Side-chain substitutions in a minibinder against PTS lactose transporter subunit IIA

The target is PTS lactose transporter subunit IIA from Oceanobacillus.

Target sequence: MEENQQNETPSLEASAFEIIALAGQAKSDTLVALKKVKVDEYEEARKLLKEANDLIVQASSVHLKLLSRLSENSEENLPFLVIHAEDHYSQASYSYELVSELLEIFEQKLSS

Starting binder sequence: NDEDLNPAARFRRNTKRAARLTRRLYRAAKAGDDARAARVLRQLRRIPGEDFQLLTDHLERNVAEGDVKEIESVAEVLSRQ

In silico complex, binder last:
Amino acid sequence: MEENQQNETPSLEASAFEIIALAGQAKSDTLVALKKVKVDEYEEARKLLKEANDLIVQASSVHLKLLSRLSENSEENLPFLVIHAEDHYSQASYSYELVSELLEIFEQKLSS
Amino acid sequence: NDEDLNPAARFRRNTKRAARLTRRLYRAAKAGDDARAARVLRQLRRIPGEDFQLLTDHLERNVAEGDVKEIESVAEVLSRQ
């Protein structure tokens, strides 16, 4: 049982790559959603933003586990990859919020 | 075809390619097949983007160090995408 738990706990670097992939995908969906807003396809944009949010929530979960692990250990070396992953996570989160606001603004002002 | 003008779709495609190549790398490293591992690393290196260069650097280091378990962990994480 203990062996399985060690095999299922990824390294800091593997976790960072997971965040990068999830955040990158969320950013991709968010940018496509913005393209849909530009052509007044608000329902499709909303669907893509929902998918992006689900990816961001998954990335947030991995990120919180990383922070917990780092707080338990002496802070020896923080992998550069974790810093890079946090940048991607922050970019995805901000992009999602910005595009969500743009959808609301354009739908309200142009749908009348 | 990477000639599409959607950079976001290109990232999704490249992530899936990296996941497949990382799984192949794990299998080569597990089998001790140094020639195949080297070929897969060259394919990974051709994926454009800083994120994929960092991935390839990490995997190359772990191949050189014989850390097959780390390669497996990366492959598993990327396969969820």
């Amino acid at each position: 049982m203990e062996e399985n738990q060690q095999n299922e706990t990824p390294s800091l670097e593997a976790s960072a790559f997971e965040i990068i992939a999830l955040a990158g995908q969320a950013k991709s969906d968010t940018l496509v959603a913005l393209k849909k807003v530009k052509v007044d396809e608000y329902e499709e944009a909303r669907k893509l933003l929902k998918e992006a949010n689900d990816l961001i929530v998954q990335a947030s979960s991995v990120h919180l586990k990383l922070l917990s692990r780092l707080s338990e250990n002496s802070e020896e070396n923080l992998p550069f990859l974790v810093i890079h992953a946090e940048d991607h996570y922050s970019q995805a989160s901000y992009s999602y919020e910005l595009v969500s606001e743009l959808l609301e603004i354009f739908e309200q002002k142009l749908s009348s | 075809n990477d000639e599409d003008l959607n950079p976001a779709a290109r990232f999704r495609r490249n992530t899936k390619r990296a996941a497949r190549l990382t799984r192949r790398l794990y299998r080569a490293a597990k089998a001790g097949d140094d020639a195949r591992a080297a070929r897969v690393l060259r394919q990974l290196r051709r994926i454009p983007g800083e994120d994929f260069q960092l991935l390839t650097d990490h995997l190359e280091r772990n191949v050189a160090e014989g850390d097959v378990k780390e390669i497996e962990s990366v492959a598993e994480v990327l396969s969820r995408q």

All structures and binding effects described here are computed predictions, and none has been measured.

The first candidate changes the binder from R to K at position 12, L to F at 55 and V to K at 77. R12 hydrogen-bonds to target Q25 and forms a salt bridge with D29, L55 rests on target F17, and V77 lies against target P10, A14 and E18. The predicted effect is strongly negative. No reliable bound arrangement emerges, and no single substitution can be blamed.

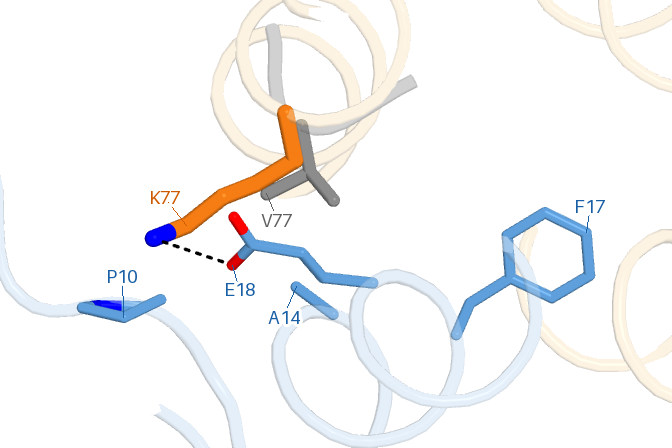
V to K at position 77 near target P10, A14, F17 and E18, with the old side chain gray, the new one orange and target residues blue. The close-ups each come from a single predicted structure, whose polar contacts are dashed; the text counts only contacts that most of the models share.

Again from the starting design, the next candidate has E to D at position 70. E70 hydrogen-bonds to target S11 and sits near the like-charged E13. The predicted effect is negative. Aspartate keeps the bond and no longer lies close to E13, so the contacts do not explain the loss.

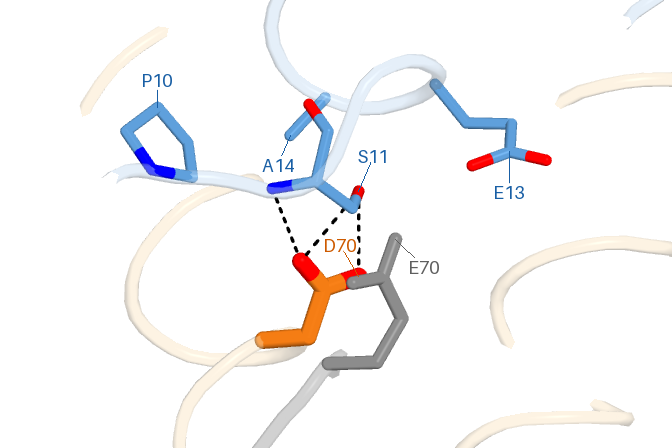
E to D at position 70, with target P10, S11, E13 and A14.

The next candidate combines A to E at position 9, H to Y at 58 and V to I at 74. A9 grazes target S28, H58 lies against target E13 and F17, and V74 touches target A14. Here the predicted effect is positive, and this becomes the best design so far. E9 reaches target V32, while Y58 and I74 keep their predecessors' partners, although binder V77 loses target A14. Larger side chains may fill the interface better, but the credit belongs to the group.

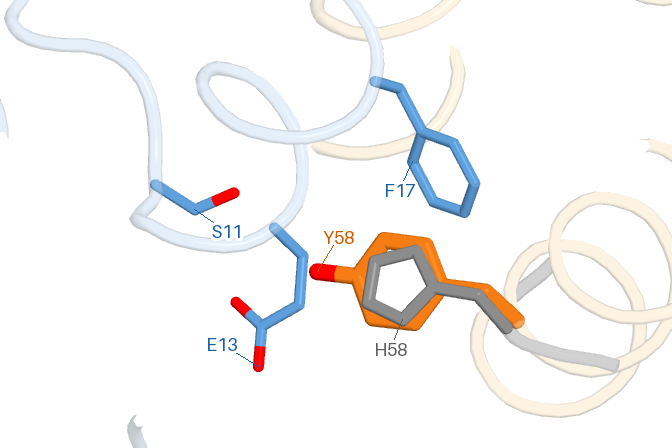
H to Y at position 58, with target S11, E13 and F17.

On this new background comes E to K at position 70, replacing the glutamate that bonds to target S11 near E13. The predicted effect is strongly negative. Lysine might seem a natural partner for E13, yet it makes no lasting target contact. It cannot accept a hydrogen bond, which probably costs the link to S11.

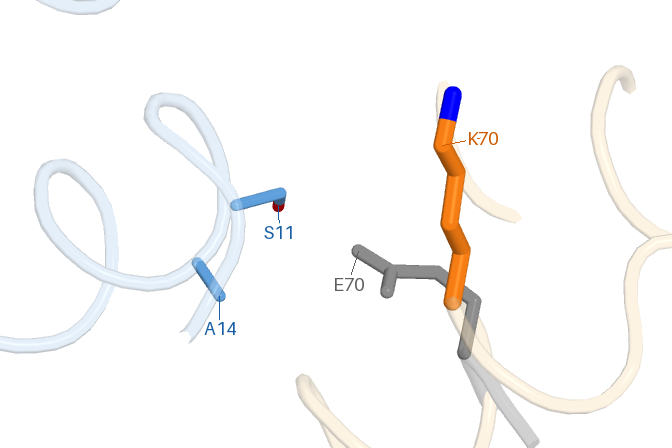
E to K at position 70, with target S11 and A14.

Consider V to Y at position 77, where the valine, on binder helix 4, touches target E18. The candidate has a strongly negative predicted effect, and no dependable complex is found. A likely reason is that the space against the target helix suits a compact side chain and cannot hold a ring.

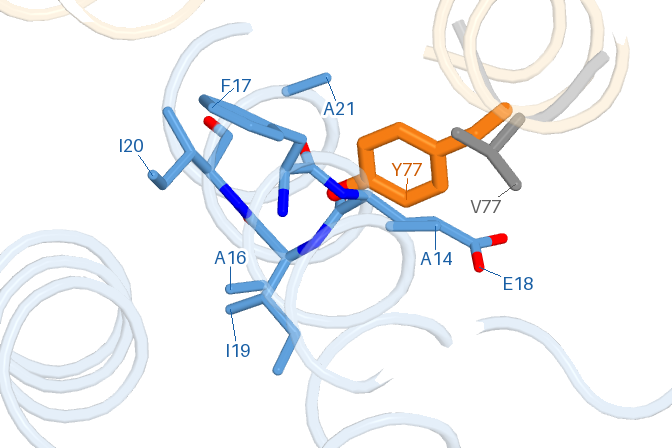
V to Y at position 77, overlaid on the earlier design's pose, near target A14, F17, E18 and A21.

Another candidate joins F to H at position 11, Y to R at 58 and Q to D at 81. F11 contacts target I20 and G24, Y58 covers target E13 and F17, and Q81 meets target A21, L22 and Q25. Together their predicted effect is strongly negative, and the binder's placement becomes uncertain. Lost packing at several sites could be responsible, but the contributions cannot be separated.

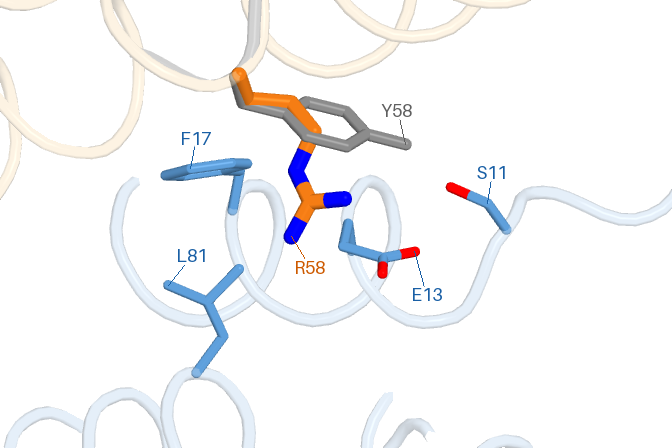
Y to R at position 58, overlaid on the earlier design's pose, with target S11, E13, F17 and L81.

With L to I at position 78, the residue replaced only brushes target F17 and A21. The predicted effect is neutral, and the substitution is not kept. Isoleucine still skims F17, suggesting that this marginal contact accepts either shape.

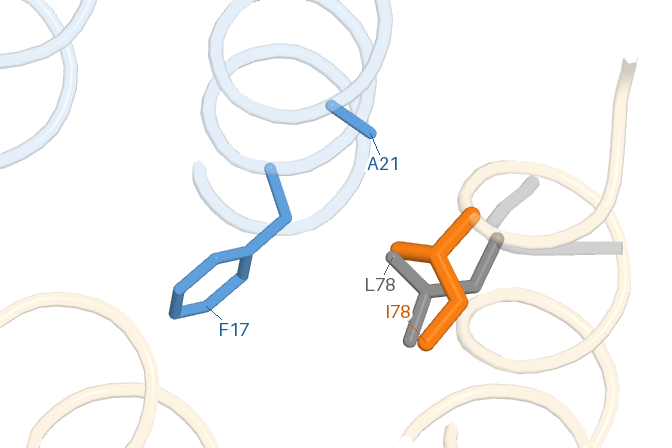
L to I at position 78, with target F17 and A21.

Next, L to F at position 55 appears alone, replacing the helix 3 leucine that rests on target F17. The predicted effect is negative. Phenylalanine touches the same residue and gains no other partner. Aromatic rings often pair well, but here leucine's shape may simply fit better.

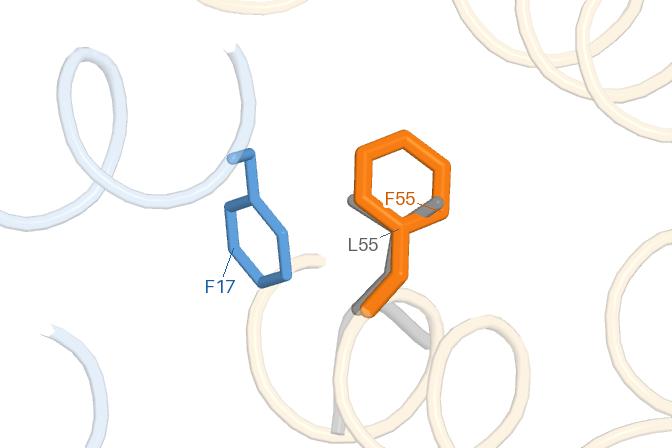
L to F at position 55, with target F17.

The following candidate has I to F at position 74, R to L at 80 and Q to E at 81. I74 touches target A14, R80 forms a salt bridge with target E18, and Q81 lies on target A21, L22 and Q25. For this set, the predicted effect is negative. F74 spreads over target E13, A14 and F17, and L80 takes over the former partners of Q81, while E81 disengages. Binder Y58 gains target L81, and binder D51 loses target I20. The added packing may fail to repay the lost salt bridge, though no substitution is isolated.

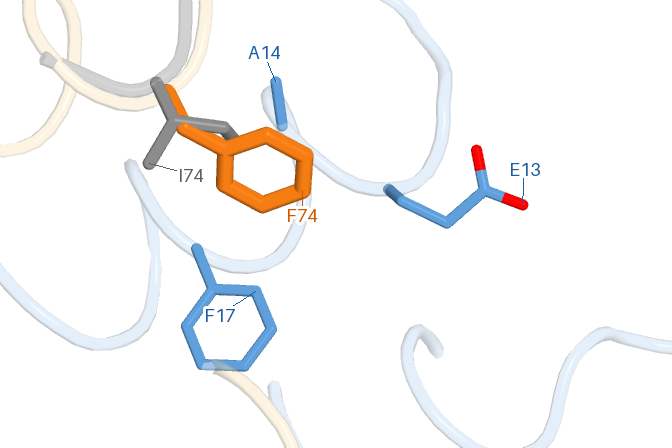
I to F at position 74, with target E13, A14 and F17.

E to D at position 9 shortens a helix 1 side chain that leans on target V32. The predicted effect is neutral, so E9 stays. Aspartate only grazes target S28 and V32, but binder N6 now touches target K35, and the backbone of binder A8 bonds to S28. These shifts may offset one another.

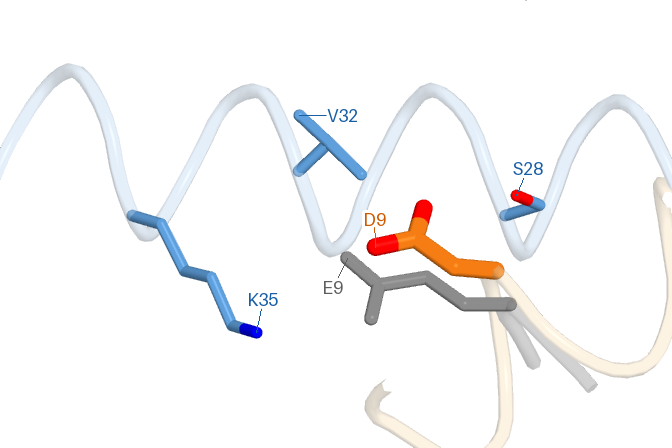
E to D at position 9, with target S28, V32 and K35.

Now take F to R at position 11, where the ring sits against target I20 and G24. The predicted effect is positive, and R11 joins the best design so far. Arginine lies along target G24 and Q25 and hydrogen-bonds to the backbone of I20. Binder A8 also gains target V32, and binder Y58 gains target L81. Glycine leaves the target's backbone exposed, which plausibly suits a long side chain with a polar tip.

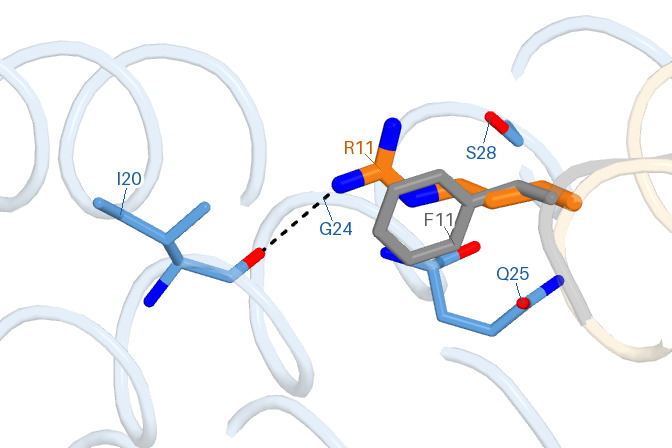
F to R at position 11, with the old binder overlaid on the new pose, near target I20, G24, Q25 and S28.

N to Y at position 62 replaces a helix 3 residue that has no persistent contact with the target. This candidate's predicted effect is positive, and it becomes the best design so far. Tyrosine hydrogen-bonds to target E13, although binder L54 loses contact with target F80. The longer side chain probably spans a gap that asparagine cannot.

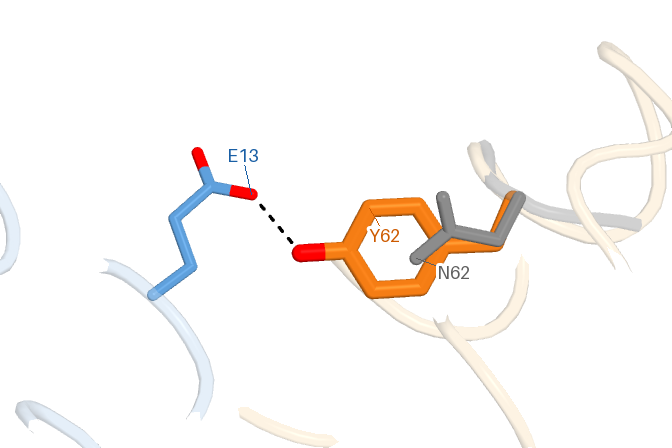
N to Y at position 62, with target E13.

The next substitution is D to L at position 51. The aspartate sits against target I20 and H88 and hydrogen-bonds to H88. The predicted effect is strongly negative. The binder shifts, L51 lands on target L31 and L98, and the contacts of binder A8 with target V32 and binder L54 with target H84 disappear. Leucine cannot bond to the histidine, so the binder has likely lost an anchor.

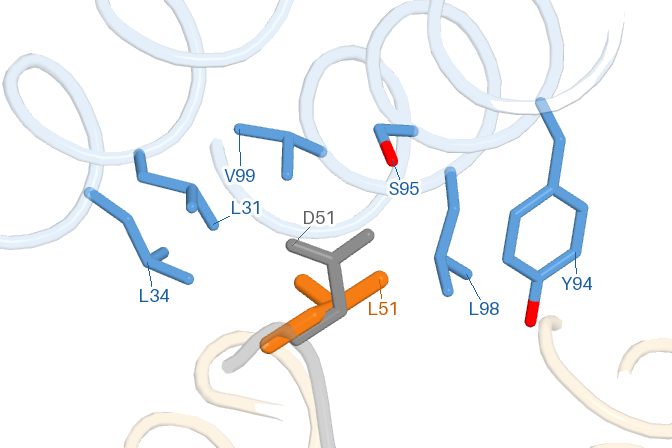
D to L at position 51, with the old binder overlaid on the new pose, near target L31, L34, Y94 and L98.

D to E at position 51 keeps the charge of the residue that bonds to target H88 but adds a carbon. Its predicted effect is strongly negative. Glutamate still touches target I20 and H88, but the hydrogen bond is gone. New contacts, binder P7 with target V32 and binder R11 with the backbone of target G24, do not compensate. Both replacements at 51 suggest that the bond needs a precisely placed acceptor.

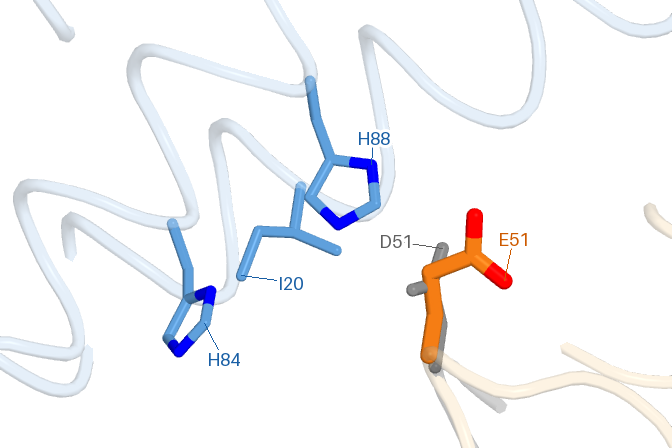
D to E at position 51, with target I20, H84 and H88.

E to M at position 76 alters a helix 4 residue with no regular target partner. The predicted effect is neutral, and E76 is retained. Methionine just reaches target P10, probably too lightly to matter.

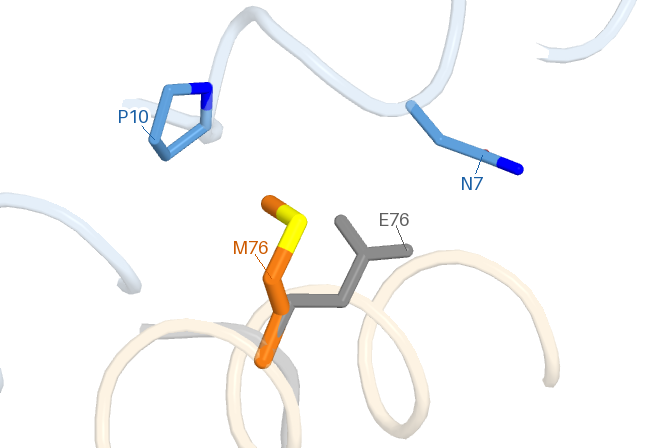
E to M at position 76, with target N7 and P10.

E to Q at position 70 removes the charge from the residue that bonds to target S11 beside E13. The predicted effect is neutral, and E70 remains. Glutamine bonds to both S11 and E13, yet brings no clear gain. Set beside aspartate and lysine, it suggests that length and an accepting oxygen matter more here than negative charge.

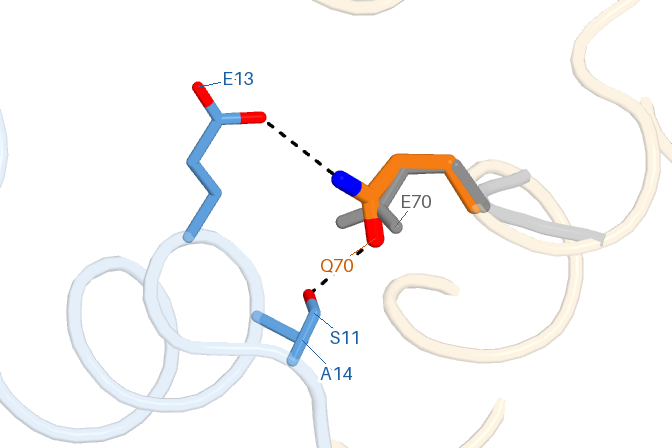
E to Q at position 70, with target S11, E13 and A14.

The best design overall carries A to E at position 9, F to R at 11, H to Y at 58, N to Y at 62 and V to I at 74. Relative to the start, the predicted effect is strongly positive, and the interface is modelled with confidence.

Final binder sequence: NDEDLNPAERRRRNTKRAARLTRRLYRAAKAGDDARAARVLRQLRRIPGEDFQLLTDYLERYVAEGDVKEIESIAEVLSRQ

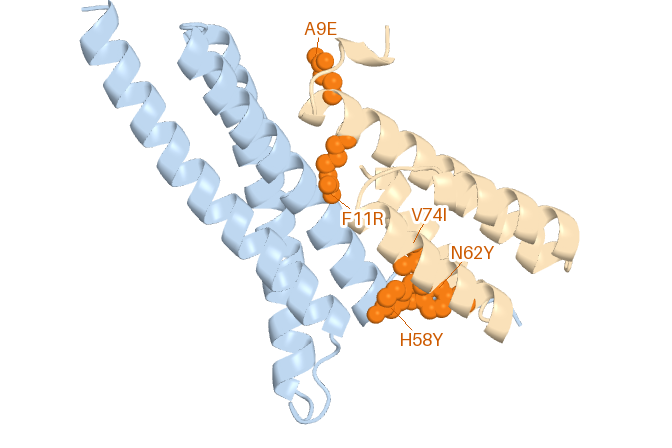
The final complex, with the target pale blue, the binder pale orange and side chains that differ from the start as orange spheres.

The predictions favor a binder that surrounds target F17 with well-fitted side chains: leucine at 55, tyrosine at 58 and isoleucine at 74, the last two supported only as part of a group. Nearby, a compact valine at 77 suits target A14 and E18, and binder L54 covers target L81 and H84.

Around this packing, they favor polar groups with the right reach: aspartate at 51 for target H88, tyrosine at 62 for target E13, glutamate or glutamine at 70 for target S11, and arginine at 11 along target G24 and Q25. The salt bridges from binder R12 to target D29 and binder R80 to target E18 persist, though neither is tested alone. Positions 9, 76 and 78 tolerate the single substitutions tried. The predictions argue against phenylalanine at 55, tyrosine at 77, aspartate or lysine at 70, and leucine or even the closely related glutamate at 51.